Scientist: This site on a bacterial fluoroacetyl-CoA thioesterase mixes charged, polar and greasy side chains across strands and helices. How does an antibody Fv cover the greasy parts while giving the polar ones partners?

The target sequence is: MSVTVGSKGRAACVVNDQNTAAAVGSGLLPVFATPQMIALMENAAVDATQASLEEGQGTVGTRLDVSHDAATPVGMQVWAEAEVTAVDGRKLTFAVTAYDETGPIGKGTHERFIIQNDKFLAKAQGKKKGN

The starting Fv is: VH: EVKLLESGGGLVQPGGSQKLSCAASGFTFSKYYMSWVRQAPGKGLEWIGEISKDGSWTNYTPSLKDKFIISRDNAKNTLYLQMSKVRSEDTALYYCARSLAHTMDYWGQGTTLTVSS VL: DIVMTQAAFSNPVTLGTSASISCRSSKSVQNNNGDNYLYWYLQKPGQSPQLLIYQASYRASGVPDRFSSSGSGTDFTLRISRVEAEDVGVYYCAQFMNMLYTFGGGTKLEIK

The predicted pose of the binder on its target:
Amino acid sequence: MSVTVGSKGRAACVVNDQNTAAAVGSGLLPVFATPQMIALMENAAVDATQASLEEGQGTVGTRLDVSHDAATPVGMQVWAEAEVTAVDGRKLTFAVTAYDETGPIGKGTHERFIIQNDKFLAKAQGKKKGN
Amino acid sequence: EVKLLESGGGLVQPGGSQKLSCAASGFTFSKYYMSWVRQAPGKGLEWIGEISKDGSWTNYTPSLKDKFIISRDNAKNTLYLQMSKVRSEDTALYYCARSLAHTMDYWGQGTTLTVSS
Amino acid sequence: DIVMTQAAFSNPVTLGTSASISCRSSKSVQNNNGDNYLYWYLQKPGQSPQLLIYQASYRASGVPDRFSSSGSGTDFTLRISRVEAEDVGVYYCAQFMNMLYTFGGGTKLEIK
Repeated sequence: MSVTVGSKGRAACVVNDQNTAAAVGSGLLPVFATPQMIALMENAAVDATQASLEEGQGTVGTRLDVSHDAATPVGMQVWAEAEVTAVDGRKLTFAVTAYDETGPIGKGTHERFIIQNDKFLAKAQGKKKGN
Repeated sequence: EVKLLESGGGLVQPGGSQKLSCAASGFTFSKYYMSWVRQAPGKGLEWIGEISKDGSWTNYTPSLKDKFIISRDNAKNTLYLQMSKVRSEDTALYYCARSLAHTMDYWGQGTTLTVSS
Repeated sequence: DIVMTQAAFSNPVTLGTSASISCRSSKSVQNNNGDNYLYWYLQKPGQSPQLLIYQASYRASGVPDRFSSSGSGTDFTLRISRVEAEDVGVYYCAQFMNMLYTFGGGTKLEIK
């Protein structure tokens, strides 16, 4: 019941009219948005680790250092792969890579922290208090 | 013209071992995950498992994990399925399939393994 | 584990009319981004399976537009408008949540 180095995960989607740079406001062209590639990489990292966590736990992203090296047009499948490269207490480090049907489109590193879902959310919601 | 051709089926005695092969052509083999799927006579499809593009990682249906070993040789464009301690319920048509983004978009024609009593 | 449930037979249909094939999953097959990891395959008599629909709504290359899929959460429907004789076969739904591919039991399309 613990995350191990070498654990892998994947996530996939199709580039469509909702996840382009033009649609999400990250650019002007109808190509797969960089923020959406990053979200896909984060989903892959969650997929790599969630089953190894205890009930009520999750992870939250804390750092990304990635490149988006190639554009992908509407209609193509895209996916990301994540591999755990380090475990340091609650801190998890991943290698992440994204692909389209022709090959790699981005890569880099990502960090997440293991958290208790309810406590983490309550702390964030507590910011809405006055003073 | 994508082609996947399975071979190595035939008759095997209970408790025996068998190695199936899947020869790939017409696409860049090393860009795809590969899967094995089987179909017992008169039954539905059962996913056995998959192997990553470079062969460094495999993933199996949990109940089959210790029975099957998936491997690949990208220099030979060939996928393998090693089976051990076969039983009569392993009698099936065995398909290889290539996959991209979780999608098995091309399947071979299958090779039949028969486990005799 | 996610169980995919299909009836073994469709309601029989007349050629040229519509058919619907249902698939139900025991848990959601939708990821956090709203992508559905649901797939439809057709196995014609004597043939290997062929991909029809990927990610719940996208037709594979070469699949006619009379095939479509709809659904939400745990309930999905493959719809075939203007059924042709060549559509006879067994239709499988499948899912790939949590790195595990599972198939439904298959639904045989029957023509009156």

Colleague: All the structures and binding effects we discuss are computed, and none is measured. H: and L: mark the binder's heavy and light chains, target residues have no prefix, and numbering runs sequentially along each chain.

Scientist: H:Tyr33 rests against Arg10 and hydrogen-bonds to Glu81, while H:Glu50 forms a salt bridge with Arg10. Is complex formation favoured or disfavoured by leucine in place of H:Tyr33 together with tyrosine in place of H:Glu50?

Colleague: Strongly disfavoured, in the prediction. The variant cannot be placed reliably, so its contacts are unknown. Removing partners for both target charges is a plausible cause, but neither replacement can be blamed alone.

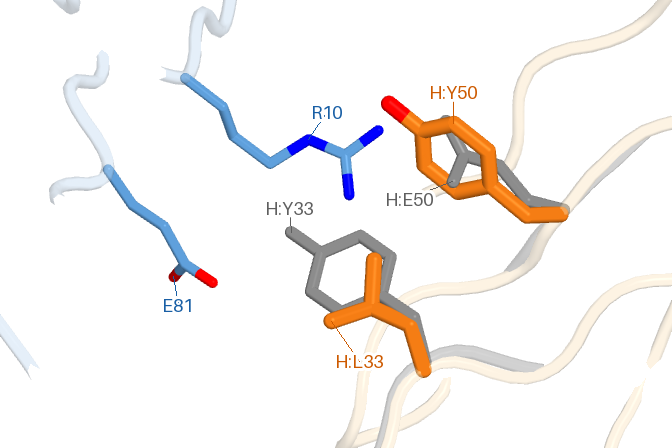
Leucine in place of H:Tyr33 and tyrosine in place of H:Glu50 are overlaid on the earlier pose, with old side chains gray, new ones orange, and target Arg10 and Glu81 blue. The close-ups each come from a single predicted structure, whose polar contacts are dashed; a bond that most other predictions lack is treated as absent in the text.

Scientist: L:Asn33 only grazes Ala39, Leu40 and Asn43, as L:Asn98 does Asp47. How do methionine in place of L:Asn33 and glutamine in place of L:Asn98 affect the bound state?

Colleague: It is predicted to be stabilised, and both enter the working design. The glutamine still just brushes Asp47, but the methionine settles against Ala39, Leu40 and Asn43, suggesting that this helical patch suits a longer, nonpolar side chain.

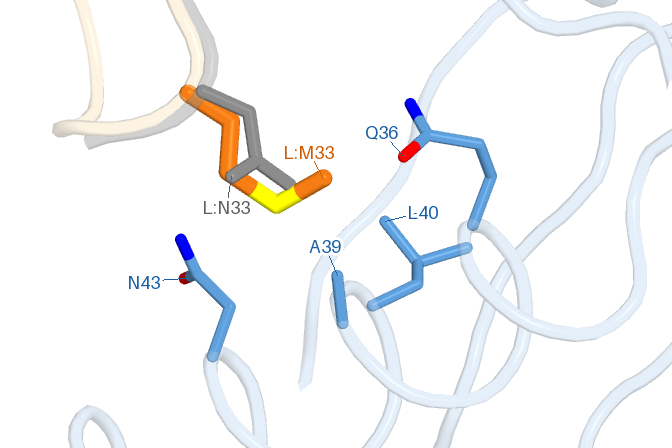
Methionine in place of L:Asn33 is shown with Gln36, Ala39, Leu40 and Asn43.

Scientist: L:Asn31 lightly touches Ala12 and Asn43. Does leucine in its place make this a weaker binder?

Colleague: Yes, a much weaker one by prediction, so asparagine stays. The leucine lies against Asn43, while the H:Lys53 salt bridge to Glu81 and the H:Ser56 hydrogen bond to Lys8 disappear. This position may need a compact polar group.

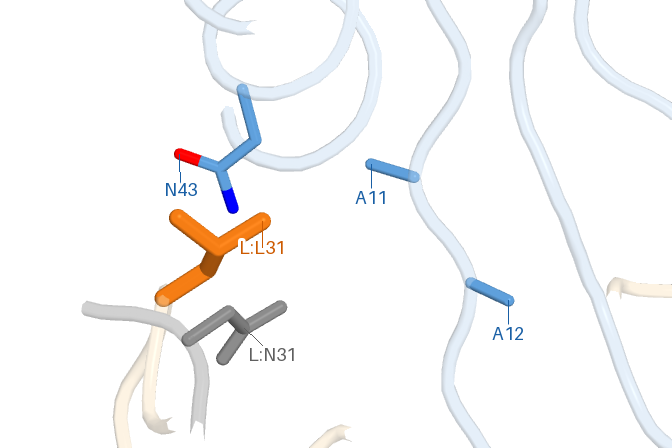
Leucine in place of L:Asn31 is shown with Ala11, Ala12 and Asn43.

Scientist: H:Ala101 sits against Gln77 and Trp79. Does methionine in its place favour or disfavour the complex?

Colleague: It disfavours the modelled complex. The methionine contacts Arg10 and Trp79, and H:Thr103 loses its hydrogen bond to Gln77. The added bulk probably shifts the loop.

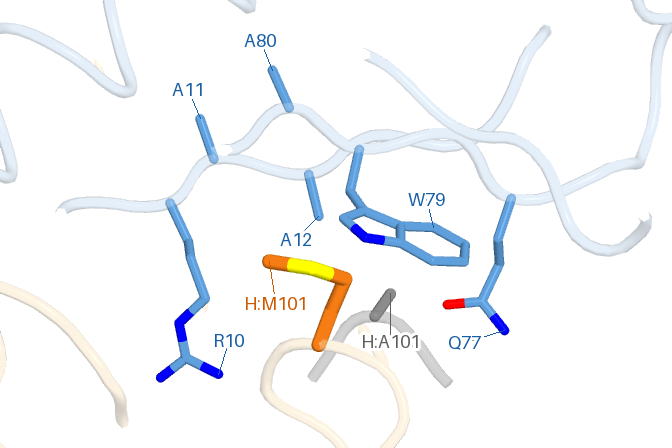
Methionine in place of H:Ala101 appears with Arg10, Gln77 and Trp79.

Scientist: How would you characterise the impact of serine in place of H:Thr103, the residue bonding to Gln77?

Colleague: The computed bound state is essentially unaltered, so threonine stays. Serine hardly reaches Gln77, but H:Lys31 gains a hydrogen bond to the target's Glu101 backbone and contact with Thr102. The Gln77 bond may be dispensable.

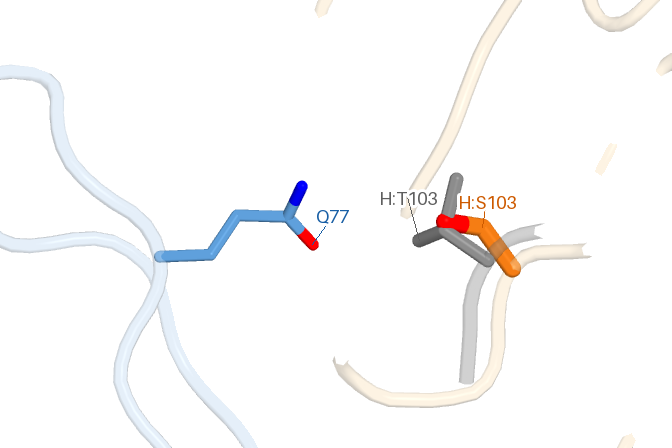
Serine in place of H:Thr103 appears with Gln77.

Scientist: L:Met33 covers Ala39, Leu40 and Asn43. I wonder whether leucine in its place weakens binding.

Colleague: Predicted binding is not weaker, just about equivalent, and methionine is retained. Leucine covers the same residues, so nonpolar character seems to matter more than exact shape.

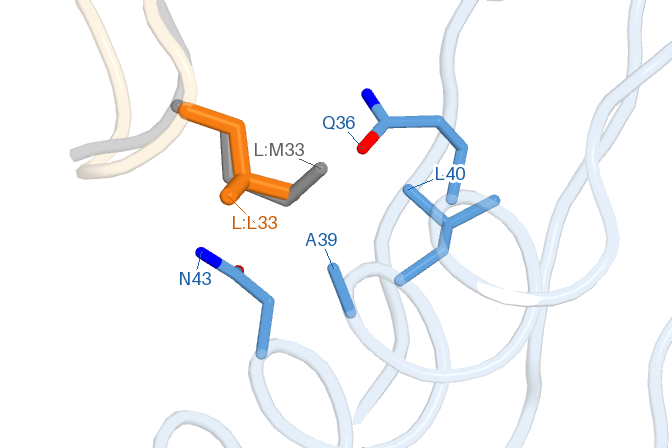
Leucine in place of L:Met33 is drawn with Ala39, Leu40 and Asn43.

Scientist: Is complex formation favoured or disfavoured by isoleucine in place of H:Thr103, Gln77's hydrogen-bond partner?

Colleague: Favoured in the prediction, and it joins the working design. Isoleucine only skims Gln77. The H:Ala101 backbone gains a hydrogen bond to Arg10, while H:Lys53 and H:Ser56 lose their links to Glu81 and Lys8. The benefit may be indirect, through how the loop sits.

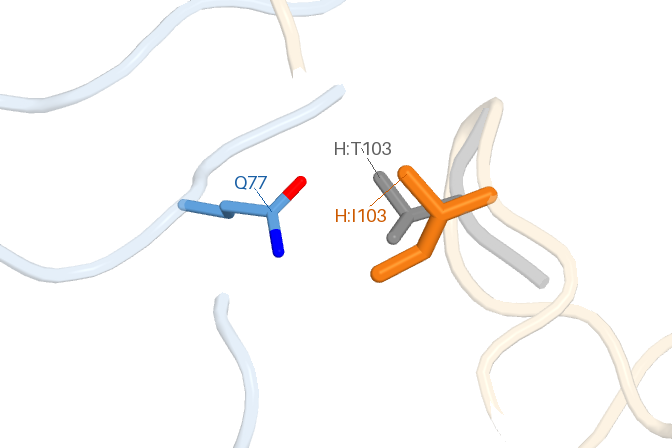
Isoleucine in place of H:Thr103 is drawn with Gln77.

Scientist: What happens to the bound state with asparagine back in place of L:Met33, which lies on Ala39, Leu40 and Asn43?

Colleague: It is predicted to be destabilised. Asparagine scarcely meets that patch, and the hydrogen bonds from H:Ala101 to Arg10 and L:Asn32 to Asn43 go. This reversal isolates the methionine and supports its own contribution.

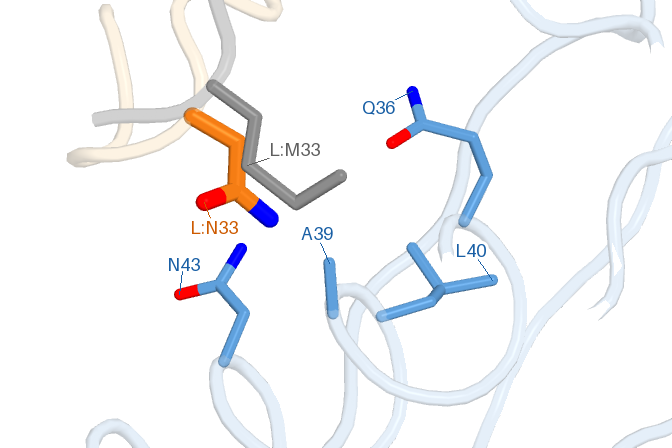
Asparagine in place of L:Met33 is shown with Ala39, Leu40 and Asn43.

Scientist: H:Leu100 leans on Trp79, and L:Asn31 grazes Ala12 and Asn43. Is the binder weaker with phenylalanine in place of H:Leu100 and isoleucine in place of L:Asn31?

Colleague: Yes, it is expected to be far weaker. The phenylalanine reaches Trp79 and Glu101, while the isoleucine makes little contact. Arg10 loses its hydrogen bond with H:Ala101 and its packing with H:His102. The causes are inseparable, though a nonpolar replacement for L:Asn31 again accompanies a large loss.

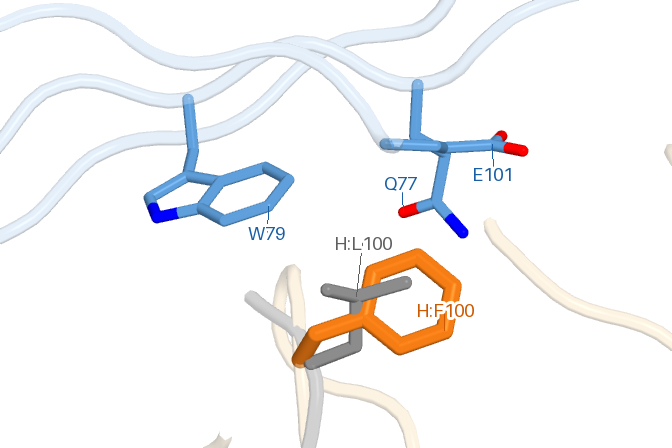
Phenylalanine in place of H:Leu100 is shown with Gln77, Trp79 and Glu101.

Scientist: L:Asp35 lies against Cys13. Does tyrosine in its place favour or disfavour complex formation?

Colleague: It favours it, as computed, and the working design takes it up. Tyrosine keeps the Cys13 contact, and L:Tyr37 gains one with Ala11. An aromatic ring probably suits this uncharged surface better than a carboxylate, which is costly to shield from water.

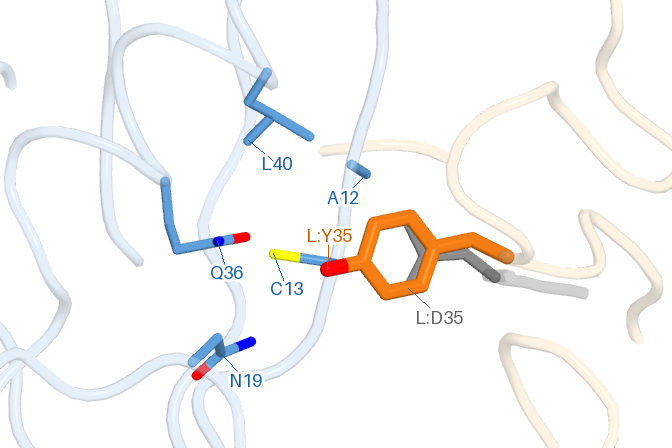
Tyrosine in place of L:Asp35 appears with Ala12, Cys13, Asn19, Gln36 and Leu40.

Scientist: H:Glu50 pairs with Arg10, and the L:Gln98 backbone now hydrogen-bonds to Asp47. How does the bound state respond to asparagine in place of H:Glu50 and methionine in place of L:Gln98?

Colleague: It is greatly destabilised in the prediction. The asparagine finds no lasting partner on the target, the methionine only brushes Asp47, and H:Tyr33 lets go of Trp79. I suspect the lost salt bridge, but this variant doesn't isolate it.

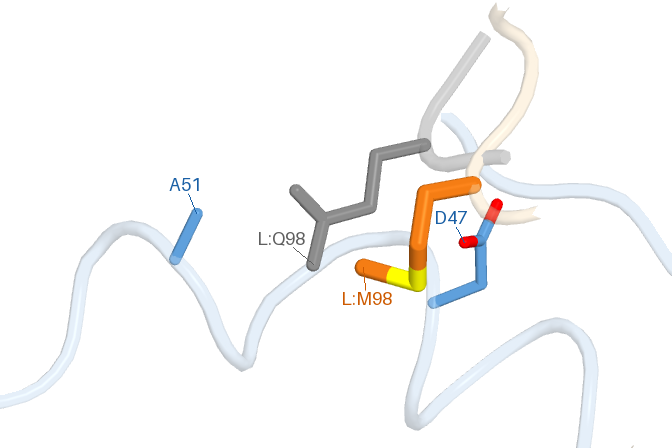
Methionine in place of L:Gln98 appears with Asp47 and Ala51.

Scientist: In the working design, H:Tyr33 contacts Arg10 and hydrogen-bonds to Trp79 and Glu81. Might phenylalanine in its place make a weaker binder?

Colleague: Yes, weaker as modelled. The ring still meets Arg10 and Glu81, but the hydrogen bonds and Trp79 contact are gone. Only the hydroxyl differs, so it likely anchors this residue.

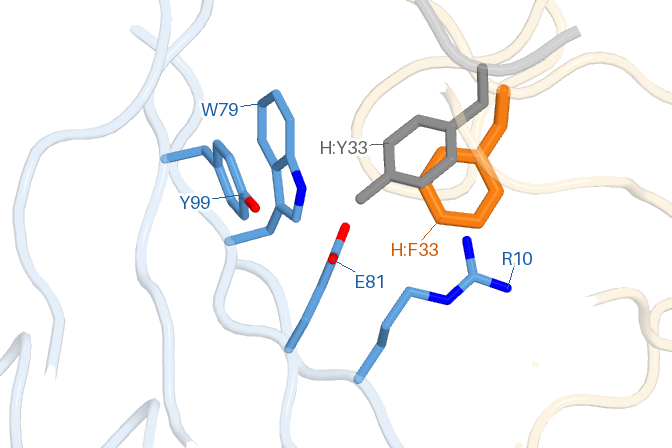
Phenylalanine in place of H:Tyr33 is drawn with Arg10, Trp79 and Glu81.

Scientist: L:Tyr37 covers Ala11 and Ala12 and hydrogen-bonds to the Ala12 backbone. Is the complex favoured or disfavoured by arginine in its place?

Colleague: Heavily disfavoured, by prediction. Arginine instead makes a hydrogen bond to Asn43 and a salt bridge with Asp47. These apparently cannot repay the loss of tyrosine's fit against the strand.

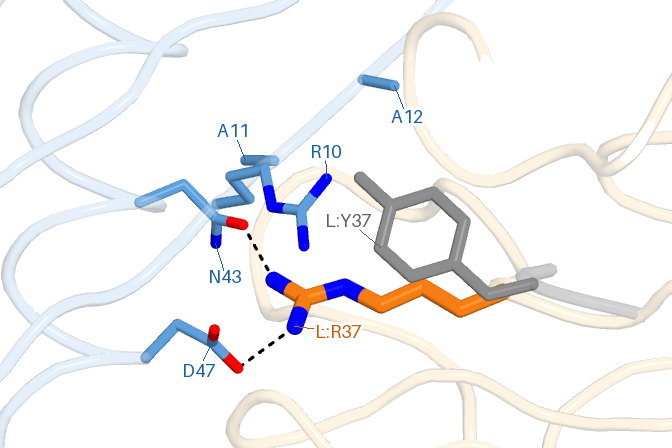
Arginine in place of L:Tyr37 is drawn with Ala11, Ala12, Asn43 and Asp47.

Scientist: H:Ala101 touches Trp79 and bonds to Arg10 through its backbone. How would you characterise the impact of glutamate in its place?

Colleague: The predicted bound state is severely destabilised. No trustworthy arrangement emerges, so contacts cannot explain it. Even with Arg10 nearby, there may be no room for glutamate.

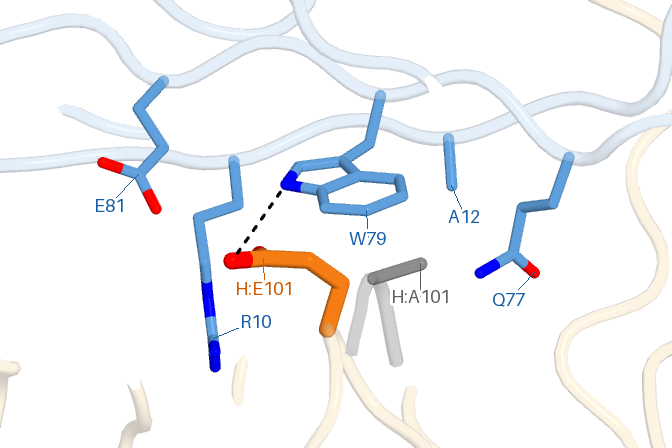
Glutamate in place of H:Ala101 is shown with Arg10, Trp79 and Glu81.

Scientist: L:Asn32 hydrogen-bonds to Asn43, and the framework residue L:Tyr54 rests on Val14 and Gln77. Do leucine in place of L:Asn32 and glutamine in place of L:Tyr54 weaken the binder?

Colleague: Yes, predicted binding is weaker. The leucine contacts Val46 instead of Asn43, and the glutamine keeps only Val14. Either the missing hydrogen bond or the missing ring could be responsible.

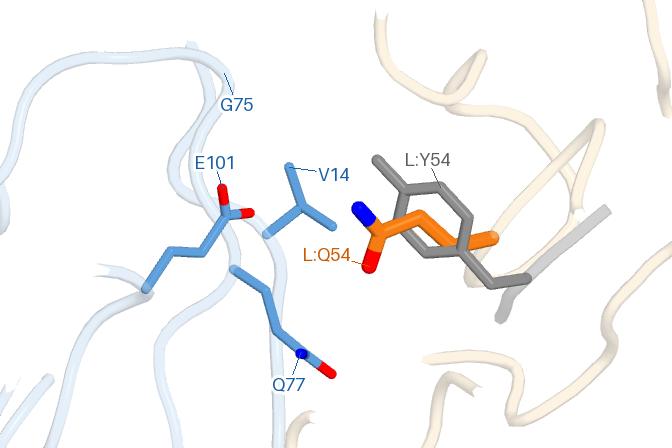
Glutamine in place of L:Tyr54 is shown with Val14, Gly75 and Gln77.

Scientist: Is complex formation favoured or disfavoured by histidine in place of H:Ala101, beside Arg10 and Trp79?

Colleague: The prediction has it sharply disfavoured. Histidine touches Ala12 and Trp79 and hydrogen-bonds to Gln77, but the backbone bond to Arg10 goes, as does H:Tyr33's hold on Trp79. The ring seems to make its contacts at its neighbours' expense.

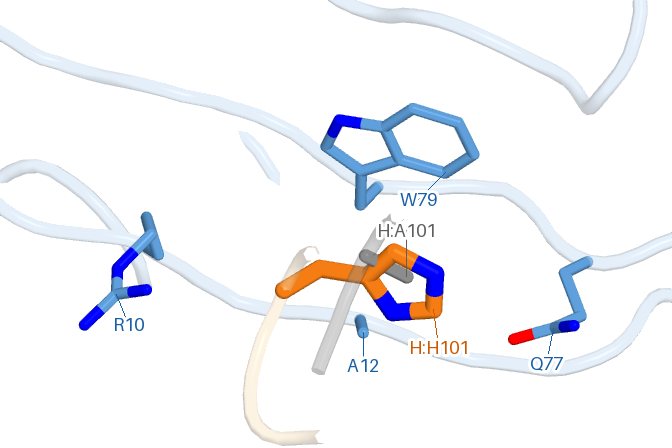
Histidine in place of H:Ala101 appears with Arg10, Ala12, Gln77 and Trp79.

Scientist: What becomes of the bound state with glutamine in place of both H:Ala101, against Arg10 and Trp79, and L:Asn32, bonded to Asn43?

Colleague: It is computed to be greatly destabilised. H:Gln101 hydrogen-bonds to Arg10 and touches Trp79, yet H:Tyr33 again loses Trp79, and L:Gln32 hardly meets Asn43. Crowding would fit the other H:Ala101 replacements, though both changes may contribute.

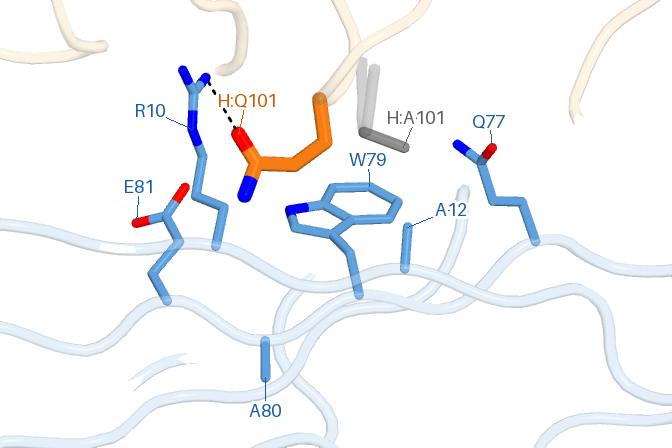
Glutamine in place of H:Ala101 appears with Arg10, Gln77 and Trp79.

Scientist: Which design comes out best overall?

Colleague: The one carrying H:Ile103, L:Met33, L:Tyr35 and L:Gln98. It is predicted to bind far better than the start, with a confidently modelled interface.

Its sequence is: VH: EVKLLESGGGLVQPGGSQKLSCAASGFTFSKYYMSWVRQAPGKGLEWIGEISKDGSWTNYTPSLKDKFIISRDNAKNTLYLQMSKVRSEDTALYYCARSLAHIMDYWGQGTTLTVSS VL: DIVMTQAAFSNPVTLGTSASISCRSSKSVQNNMGYNYLYWYLQKPGQSPQLLIYQASYRASGVPDRFSSSGSGTDFTLRISRVEAEDVGVYYCAQFMQMLYTFGGGTKLEIK

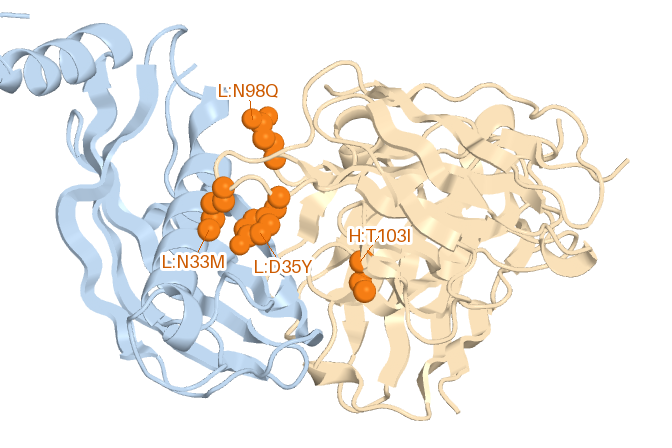
The final complex shows the target in pale blue and the binder in pale orange, with side chains that differ from the start as orange spheres.

Scientist: So what does this target want from a binder?

Colleague: Around Arg10, Trp79 and Glu81, the predictions favour H:Tyr33 with its hydroxyl, a very small side chain at H:Ala101, and probably the negative charge of H:Glu50. Nearby, they prefer nonpolar, branched H:Ile103, despite its minimal contact.

Along Ala11 to Val14, they favour aromatic cover from L:Tyr37, L:Tyr35 and perhaps L:Tyr54. On the helix, methionine or leucine at L:33 suits Ala39 and Leu40, while Asn43 suits the short amides of L:Asn31 and, less certainly, L:Asn32. L:Gln98 has no separately shown benefit.

The predictions argue against enlarging H:Ala101, making L:Asn31 greasy, or trading a well-seated tyrosine for a new charge pair. An added contact has to be weighed against those it displaces.